# Binding beside a tryptophan on histidine–tRNA ligase

A tryptophan stands out from a helix of the target, a cytoplasmic-like histidine–tRNA ligase from Neognathae birds. A 64-residue minibinder lies against this helix using its own helices 1 and 3. All structures and binding effects here are computed, not measured.

Target: MSCVFPRGRSLPPARLSPQAAGEKVRATETEVLVATPQKHLLTARLKLISELWDAGIKAEMLYKKDPKLLKQLQYCEDTGIPLAAIVGEQELTDGVVKLRDVATREEVDIPREKLVAEIRRRLAP

Starting binder: DEELMRLIARLYVMAGGTPEEARREFEAHIRRNHGGNPNEDEYLDLAAEFANEILRYLRELFSQ

Backbone model:
């Protein structure tokens, strides 16, 4: 019995080729990594990712159990992701997102409602 | 958990699916990778993995 997955608009099988690996400067089209220090904030992480995708900003996260923030930032450096949006418990309480420029390591707290505009500004040519 | 599933479904709909498909495919993902009732920690791992597969597909769908 074979299972035929629909093509086009359905989620591809987990075995699909993961990437066009080999681009040494940039391994992914991702523009922002959404980073949290703890797994229990997954819902908050996905909420932000969804908002970014709604705005046309390509966002991803690392799905590793309890990923250290340093590892998430190293992933950005290794793959060429230019921005990290860091959201921990304090940022959620304060209504901000800590936006980090990966290349310069500068971090700025951005109010949640202004985040998309600021990301677009930083990504514009 | 309800909000988490809703967010996963929202991402899945962006990828061209339906909310019903998202629920069905996530339940299948759990069965393939756990085989029982996951505890909260295991559920979050499975949800994160499933969401990352959707995000990878979105990135490929919307790349050049």
């Amino acid at each position: 019995m074979s299972c035929v997955f629909p093509r086009g608009r359905s989620l591809p099988p987990a075995r699909l080729s993961p990437q066009a690996a080999g681009e040494k400067v940039r391994a992914t089209e991702t523009e922002v990594l959404v980073a949290t220090p703890q797994k229990h904030l997954l819902t908050a992480r996905l909420k932000l990712i969804s908002e970014l995708w709604d705005a046309g900003i390509k966002a991803e996260m690392l799905y590793k159990k309890d990923p250290k923030l340093l590892k998430q930032l190293q992933y950005c450096e290794d793959t060429g992701i230019p921005l990290a949006a860091i959201v921990g418990e304090q940022e959620l309480t304060d209504g901000v997102v800590k936006l980090r420029d990966v290349a310069t390591r500068e971090e700025v707290d951005i109010p949640r409602e202004k985040l998309v505009a600021e990301i677009r500004r930083r990504l514009a040519p | 958990d309800e909000e988490l599933m809703r967010l996963i479904a929202r991402l899945y709909v962006m990828a061209g699916g339906t909310p019903e498909e998202a629920r069905r495919e996530f339940e299948a993902h759990i069965r393939r990778n756990h085989g029982g009732n996951p505890n909260e920690d295991e559920y979050l791992d499975l949800a994160a993995e499933f969401a990352n597969e959707i995000l990878r597909y979105l990135r490929e769908l919307f790349s050049q």

Substitutions are always in the binder. Each mutant is made from, and compared with, the working design, the best so far.

## Along the target helix

Q: Leu7 touches target Thr43, Leu46 and Lys47, while Leu11 meets target Ser50 and Leu44 target Lys39 and Leu42. Would L7K, L11V and L44V make the complex more or less stable?

A: Far less stable, by prediction, with no reliable placement of the binder. Shortening two leucines and giving another position a charge probably weakens the nonpolar face.

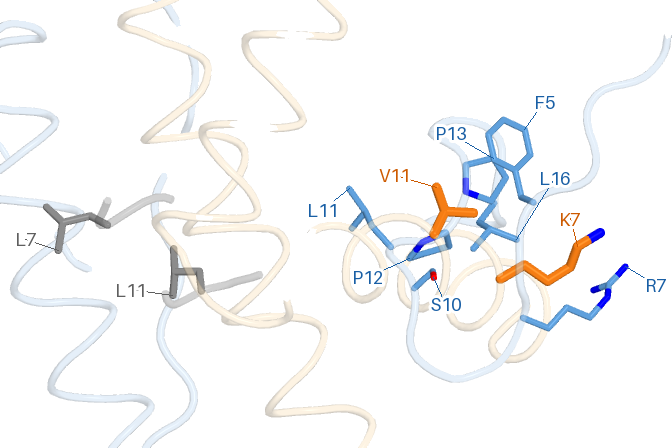
L7K and L11V overlaid on the earlier pose, with old side chains gray, new ones orange, and target residues including Phe5 and Leu11 blue. Only one of the repeated predictions is pictured each time, with dashes for its possible hydrogen bonds; the text follows the consensus of the predictions, so the two can differ.

Q: Arg31 has no steady partner, while Arg59 hydrogen-bonds to target Thr30, touches Trp53 and pairs with Glu60. How is binding affected by R31Q and R59M?

A: Positively, in the model, and both carry forward. Met59 lies against target Glu29, Thr30, Trp53 and Lys58, and binder Ser63 gains a hydrogen bond to Glu29. Flexible nonpolar packing may outweigh the lost salt bridge.

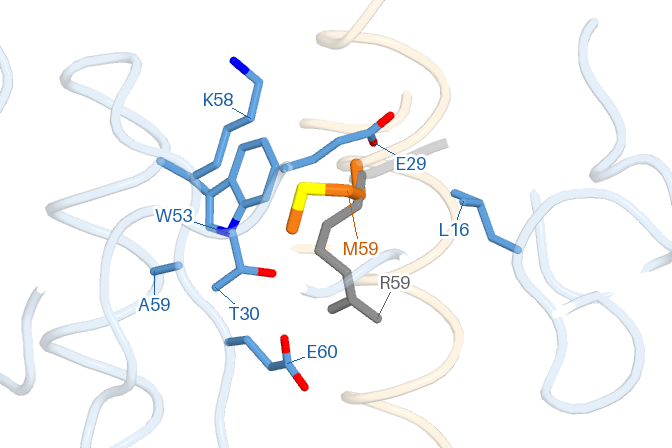
R59M with target Glu29, Thr30, Trp53 and Glu60.

Q: Glu3 touches target Thr43, and Ala15 target Pro6. Is binding preserved with E3N and A15W?

A: No, predicted binding falls sharply, and no dependable complex emerges. Tryptophan may be too bulky beside the target's N-terminal segment.

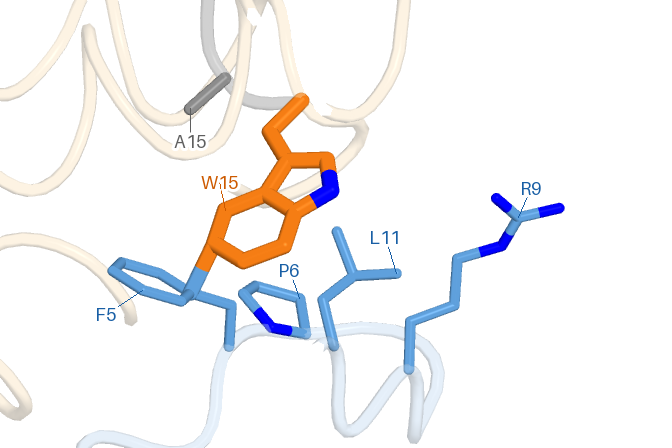
A15W near target Phe5 and Pro6.

Q: His29 lacks a steady contact, while Met59 meets target Glu29, Thr30, Trp53 and Lys58. Would dropping the H29F, M59R mutant mean missing a better binder?

A: No, modelled binding declines. Arg59 regains its salt bridge to target Glu60 but loses methionine's contacts, again suggesting that packing matters more here.

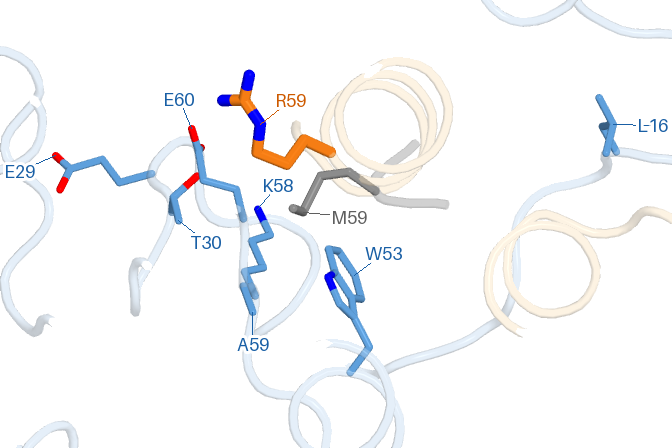
M59R with target Thr30, Trp53 and Glu60.

## The face of binder helix 3

Q: Arg32 has no regular partner, and Ala48 touches target Leu42. Is the binder worse after R32W and A48L?

A: Yes, it is predicted to be far worse and cannot be placed with confidence. Leucine may overfill alanine's space.

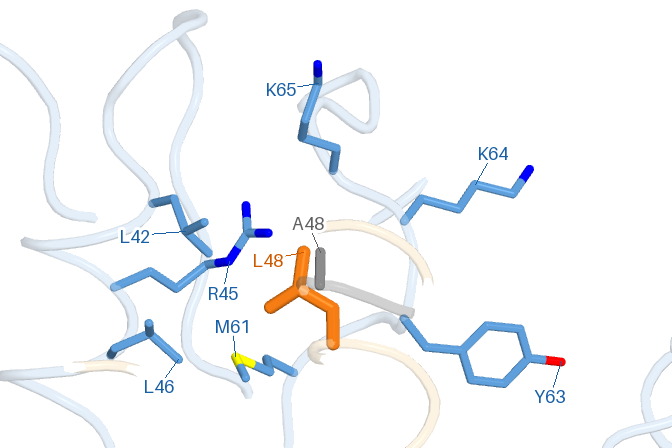
A48L among target Leu42, Arg45 and Tyr63.

Q: Glu49 and Asn52 both rest against target Tyr63. Would E49M and N52E make the complex more or less stable?

A: Much less stable, by computation, with no trustworthy arrangement. A negative charge at binder position 52 may suit this loop poorly, though either substitution could be responsible.

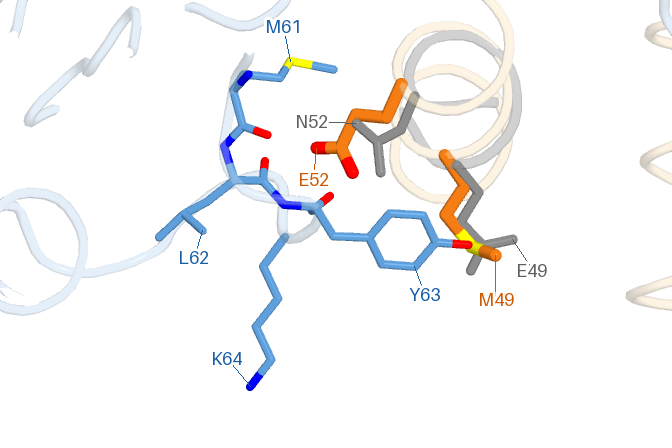
E49M and N52E overlaid on the earlier pose near target Met61 and Tyr63.

Q: Ile54 touches target Phe5, and Met59 the patch around target Thr30 and Trp53. Is binding preserved with I54Y and M59F?

A: No, expected binding drops steeply, leaving the binder's position uncertain. Rigid rings may not fit where the aliphatic chains do.

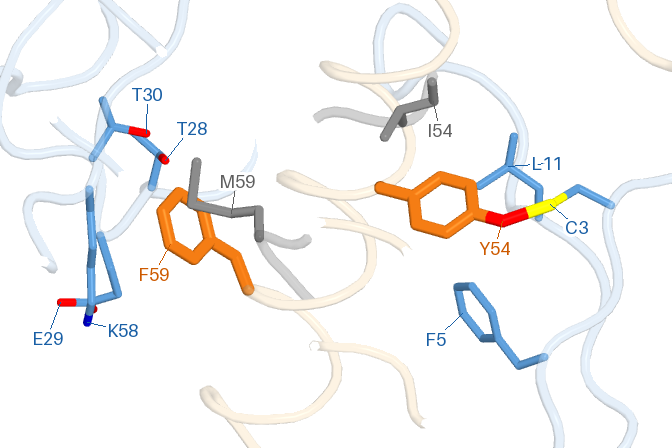
I54Y and M59F with target Phe5, Thr30 and Lys58.

Q: Glu53 contacts target Phe5, and Leu58 target Trp53. Would discarding the E53R, L58M mutant mean missing a better binder?

A: Yes, predicted binding improves, and both join the working design. Binder Arg53 now meets target Leu11, while Met58 stays on target Trp53. Methionine may adapt better to the ring, but its contribution is not isolated.

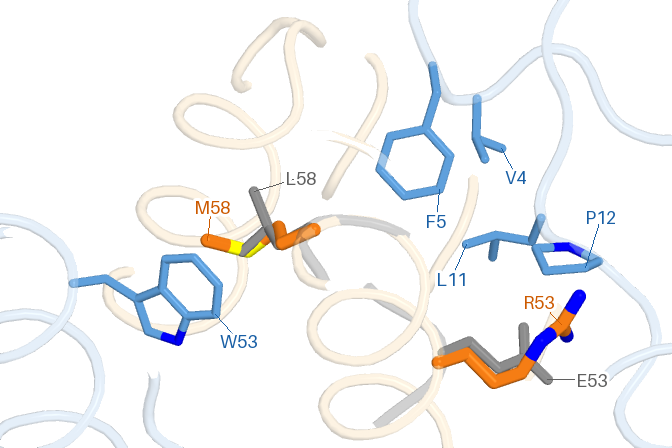
E53R and L58M with target Phe5, Leu11 and Trp53.

Q: Leu7 meets target Thr43, Leu46 and Lys47; Ala48 touches target Leu42, and Met58 target Trp53. Is the binder worse after L7W, A48E and M58V?

A: Yes, far worse in the model. Trp7 shifts to target Lys47 and Ser50, Glu48 adds target Tyr63 and a salt bridge to Arg45, and Val58 retains target Trp53. These gains may not repay the packing lost at target Thr43 and Leu46.

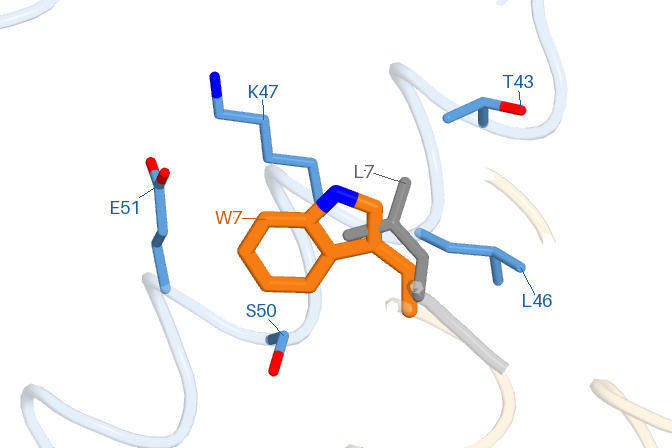
L7W beside target Leu46, Lys47 and Ser50.

Q: Ala48 contacts target Leu42, Asn52 meets target Tyr63, and Ile54 grazes target Phe5 and Leu11. Would A48L, N52V and I54K make the complex more or less stable?

A: Far less stable, by prediction, with no credible docking. A48L recurs here, strengthening the suspicion of crowding.

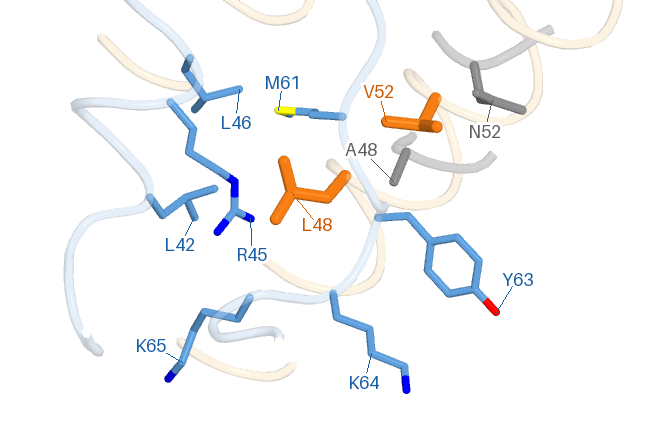
A48L and N52V near target Leu42, Met61 and Tyr63.

## The target helix and its flanking loops

Q: Tyr12 hydrogen-bonds to the backbone of target Val4 and touches Phe5; Arg53 meets target Leu11, and Met59 the target's Thr30 patch. How is binding affected by Y12N, R53D and M59T?

A: Very negatively, by computation, and no convincing complex forms. The shorter side chains probably cannot reach the old partners.

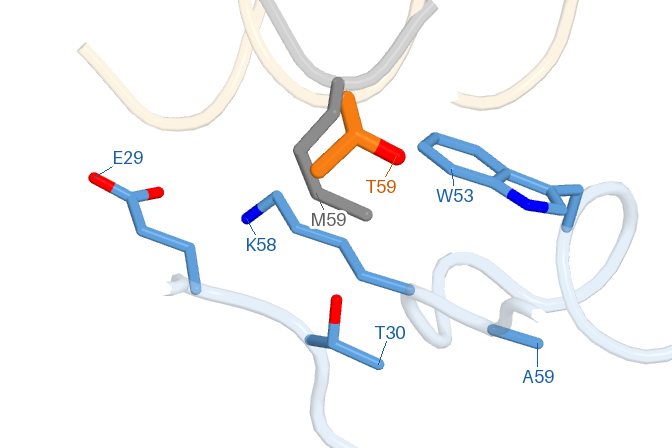
M59T overlaid on the earlier pose near target Thr30 and Trp53.

Q: Arg10 touches target Ser50 and pairs with Asp54; Asn52 meets target Tyr63, and Phe62 target Trp53. Is binding preserved with R10K, N52H and F62A?

A: Preserved and improved, in the prediction, so all three carry forward. Lys10 keeps both partners, His52 adds target Met61, and Ala62 touches target Trp53 and Lys58. Histidine's broader contact may help, though the credit cannot be divided.

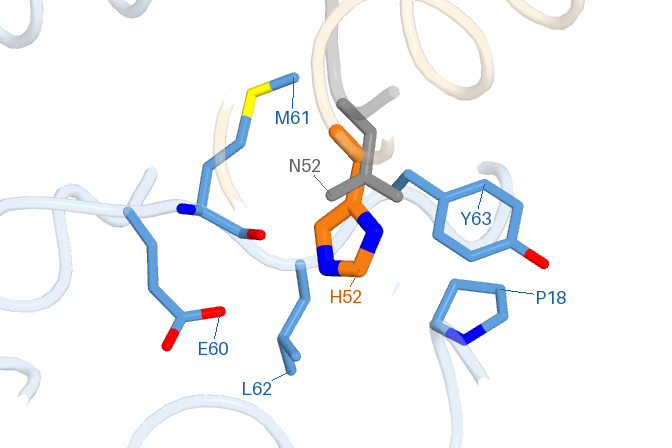
N52H beside target Met61 and Tyr63.

Q: Leu7 meets target Thr43, Leu46 and Lys47; Lys10 contacts target Ser50 and Asp54, and Met58 target Trp53. Would omitting the L7M, K10R, M58R mutant mean missing a better binder?

A: No, computed binding declines. Met7 loses target Thr43, Arg10 hydrogen-bonds to target Ser50 while keeping its salt bridge, and Arg58 still meets target Trp53. That ring may prefer an uncharged neighbor.

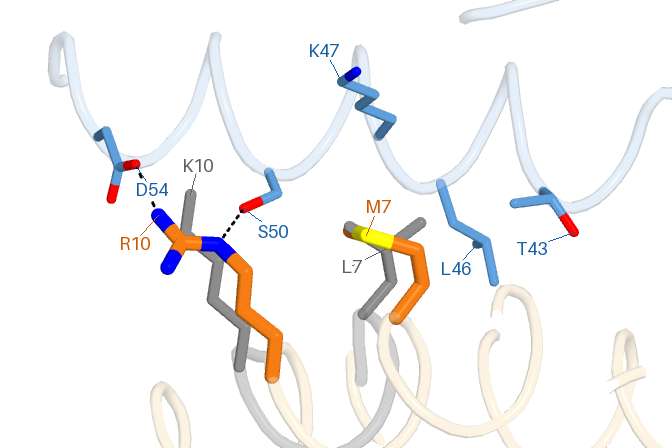
L7M and K10R with target Leu46, Ser50 and Asp54.

Q: Met14 rests on target Ser50 and Trp53, Ala15 now lacks a steady partner, and Arg53 brushes target Leu11 and Pro12. Is the binder worse after M14I, A15Q and R53L?

A: Yes, much worse by prediction, with its placement unresolved. Branched isoleucine may lack methionine's reach toward target Trp53.

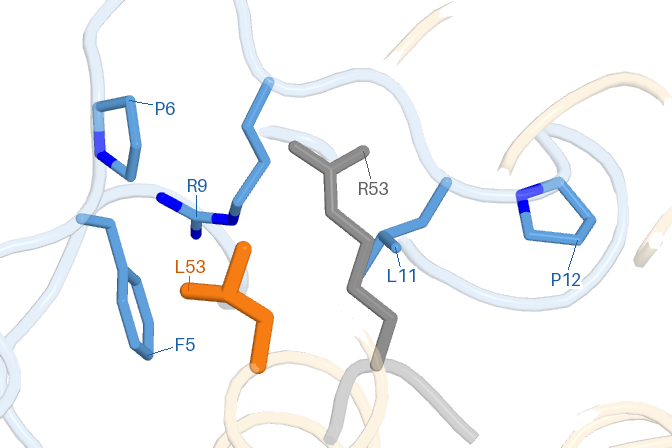
R53L near target Phe5, Leu11 and Pro12.

## Around target Leu42 and Thr43

Q: Glu3 contacts target Thr43, and Leu4 target Leu42. Would E3H and L4S make the complex more or less stable?

A: Far less stable in the model. Both new residues only skim target Thr43, the binder shifts, and its Asp41 loses the salt bridge to target Lys39. Leu4 may serve as a nonpolar anchor.

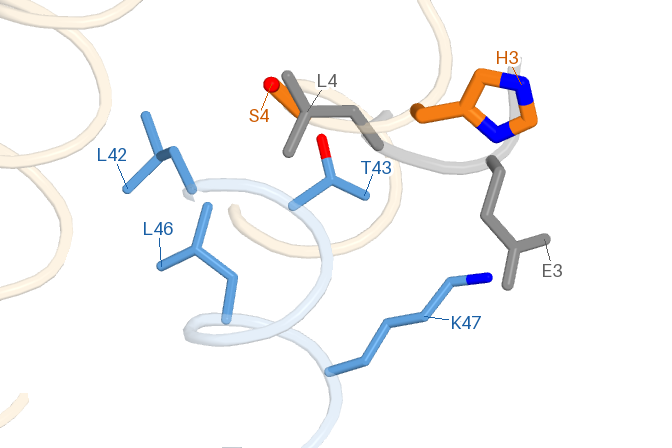
E3H and L4S beside target Leu42 and Thr43.

Q: Glu3 touches target Thr43, while Gly16, in a binder loop, has no lasting contact. How is binding affected by E3D and G16D?

A: Very negatively, by prediction, with no reliable bound arrangement. The contacts do not explain this, although the loop may need glycine's flexibility.

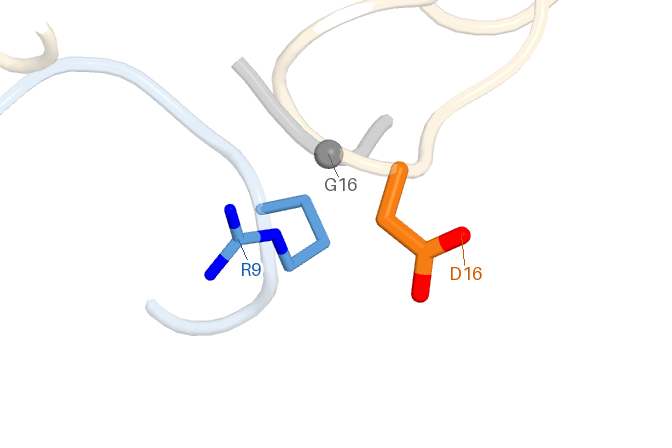
G16D overlaid on the earlier pose near target Arg9.

Q: Leu7 meets target Thr43, Leu46 and Lys47, while Arg32 has no steady partner. Is binding preserved with L7I and R32I?

A: Yes, modelled binding is essentially preserved, and the working design stays unchanged. Ile7 keeps target Leu46 and Lys47, and binder Glu3 gains a salt bridge to Lys47. A similarly sized nonpolar residue seems tolerated.

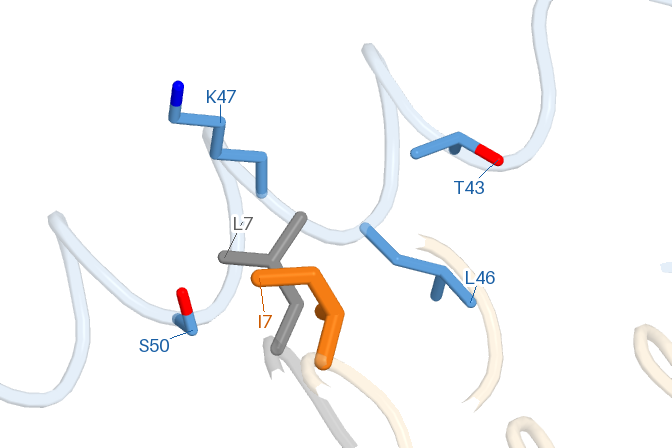
L7I among target Thr43, Leu46 and Lys47.

Q: Ala48 contacts target Leu42 and Tyr63, His52 meets target Met61 and Tyr63, and binder Glu60 grazes target Arg15 and Leu16. Is the binder worse after A48I, H52F and E60Q?

A: Yes, predicted binding is far worse, with no dependable fit. Crowding at position 48 is again plausible, as is a need for histidine's polarity.

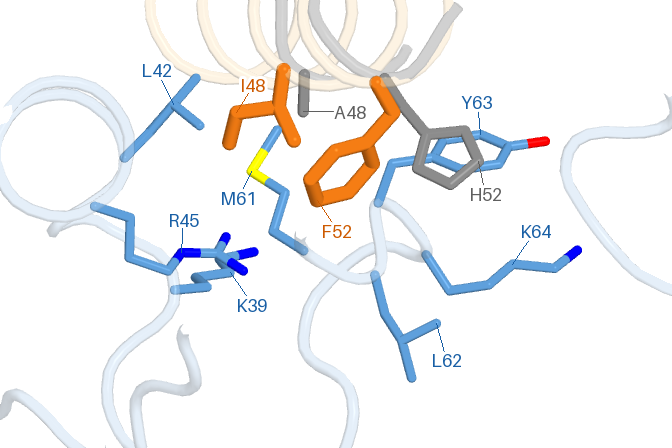
A48I and H52F overlaid on the earlier pose near target Leu42, Met61 and Tyr63.

## The whole interface

The best design carries R10K, R31Q, N52H, E53R, L58M, R59M and F62A. It is predicted to bind far better than the start, with a confidently modelled interface.

Final binder: DEELMRLIAKLYVMAGGTPEEARREFEAHIQRNHGGNPNEDEYLDLAAEFAHRILRYMMELASQ

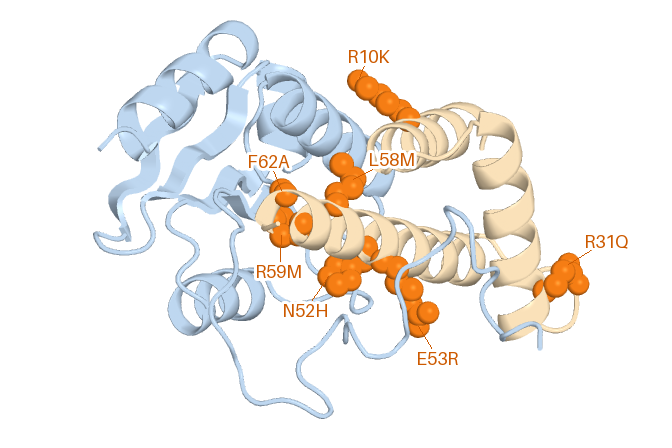
The final complex, with the target pale blue, the binder pale orange and substituted side chains as orange spheres.

The predictions favor nonpolar side chains along the target helix: Leu4 against target Leu42, leucine or isoleucine at position 7 against target Leu46, and methionines at 14, 58 and 59 around target Trp53. Binder His52 suits target Met61 and Tyr63. Salt bridges flank this core, from binder Lys10 to target Asp54 and binder Asp41 to target Lys39.

Because every mutant combines substitutions, these preferences are inferences. The predictions favor keeping binder Ala48 small and Gly16 intact, and avoiding lysine or tryptophan at 7, serine at 4, and arginine, phenylalanine or threonine at 59.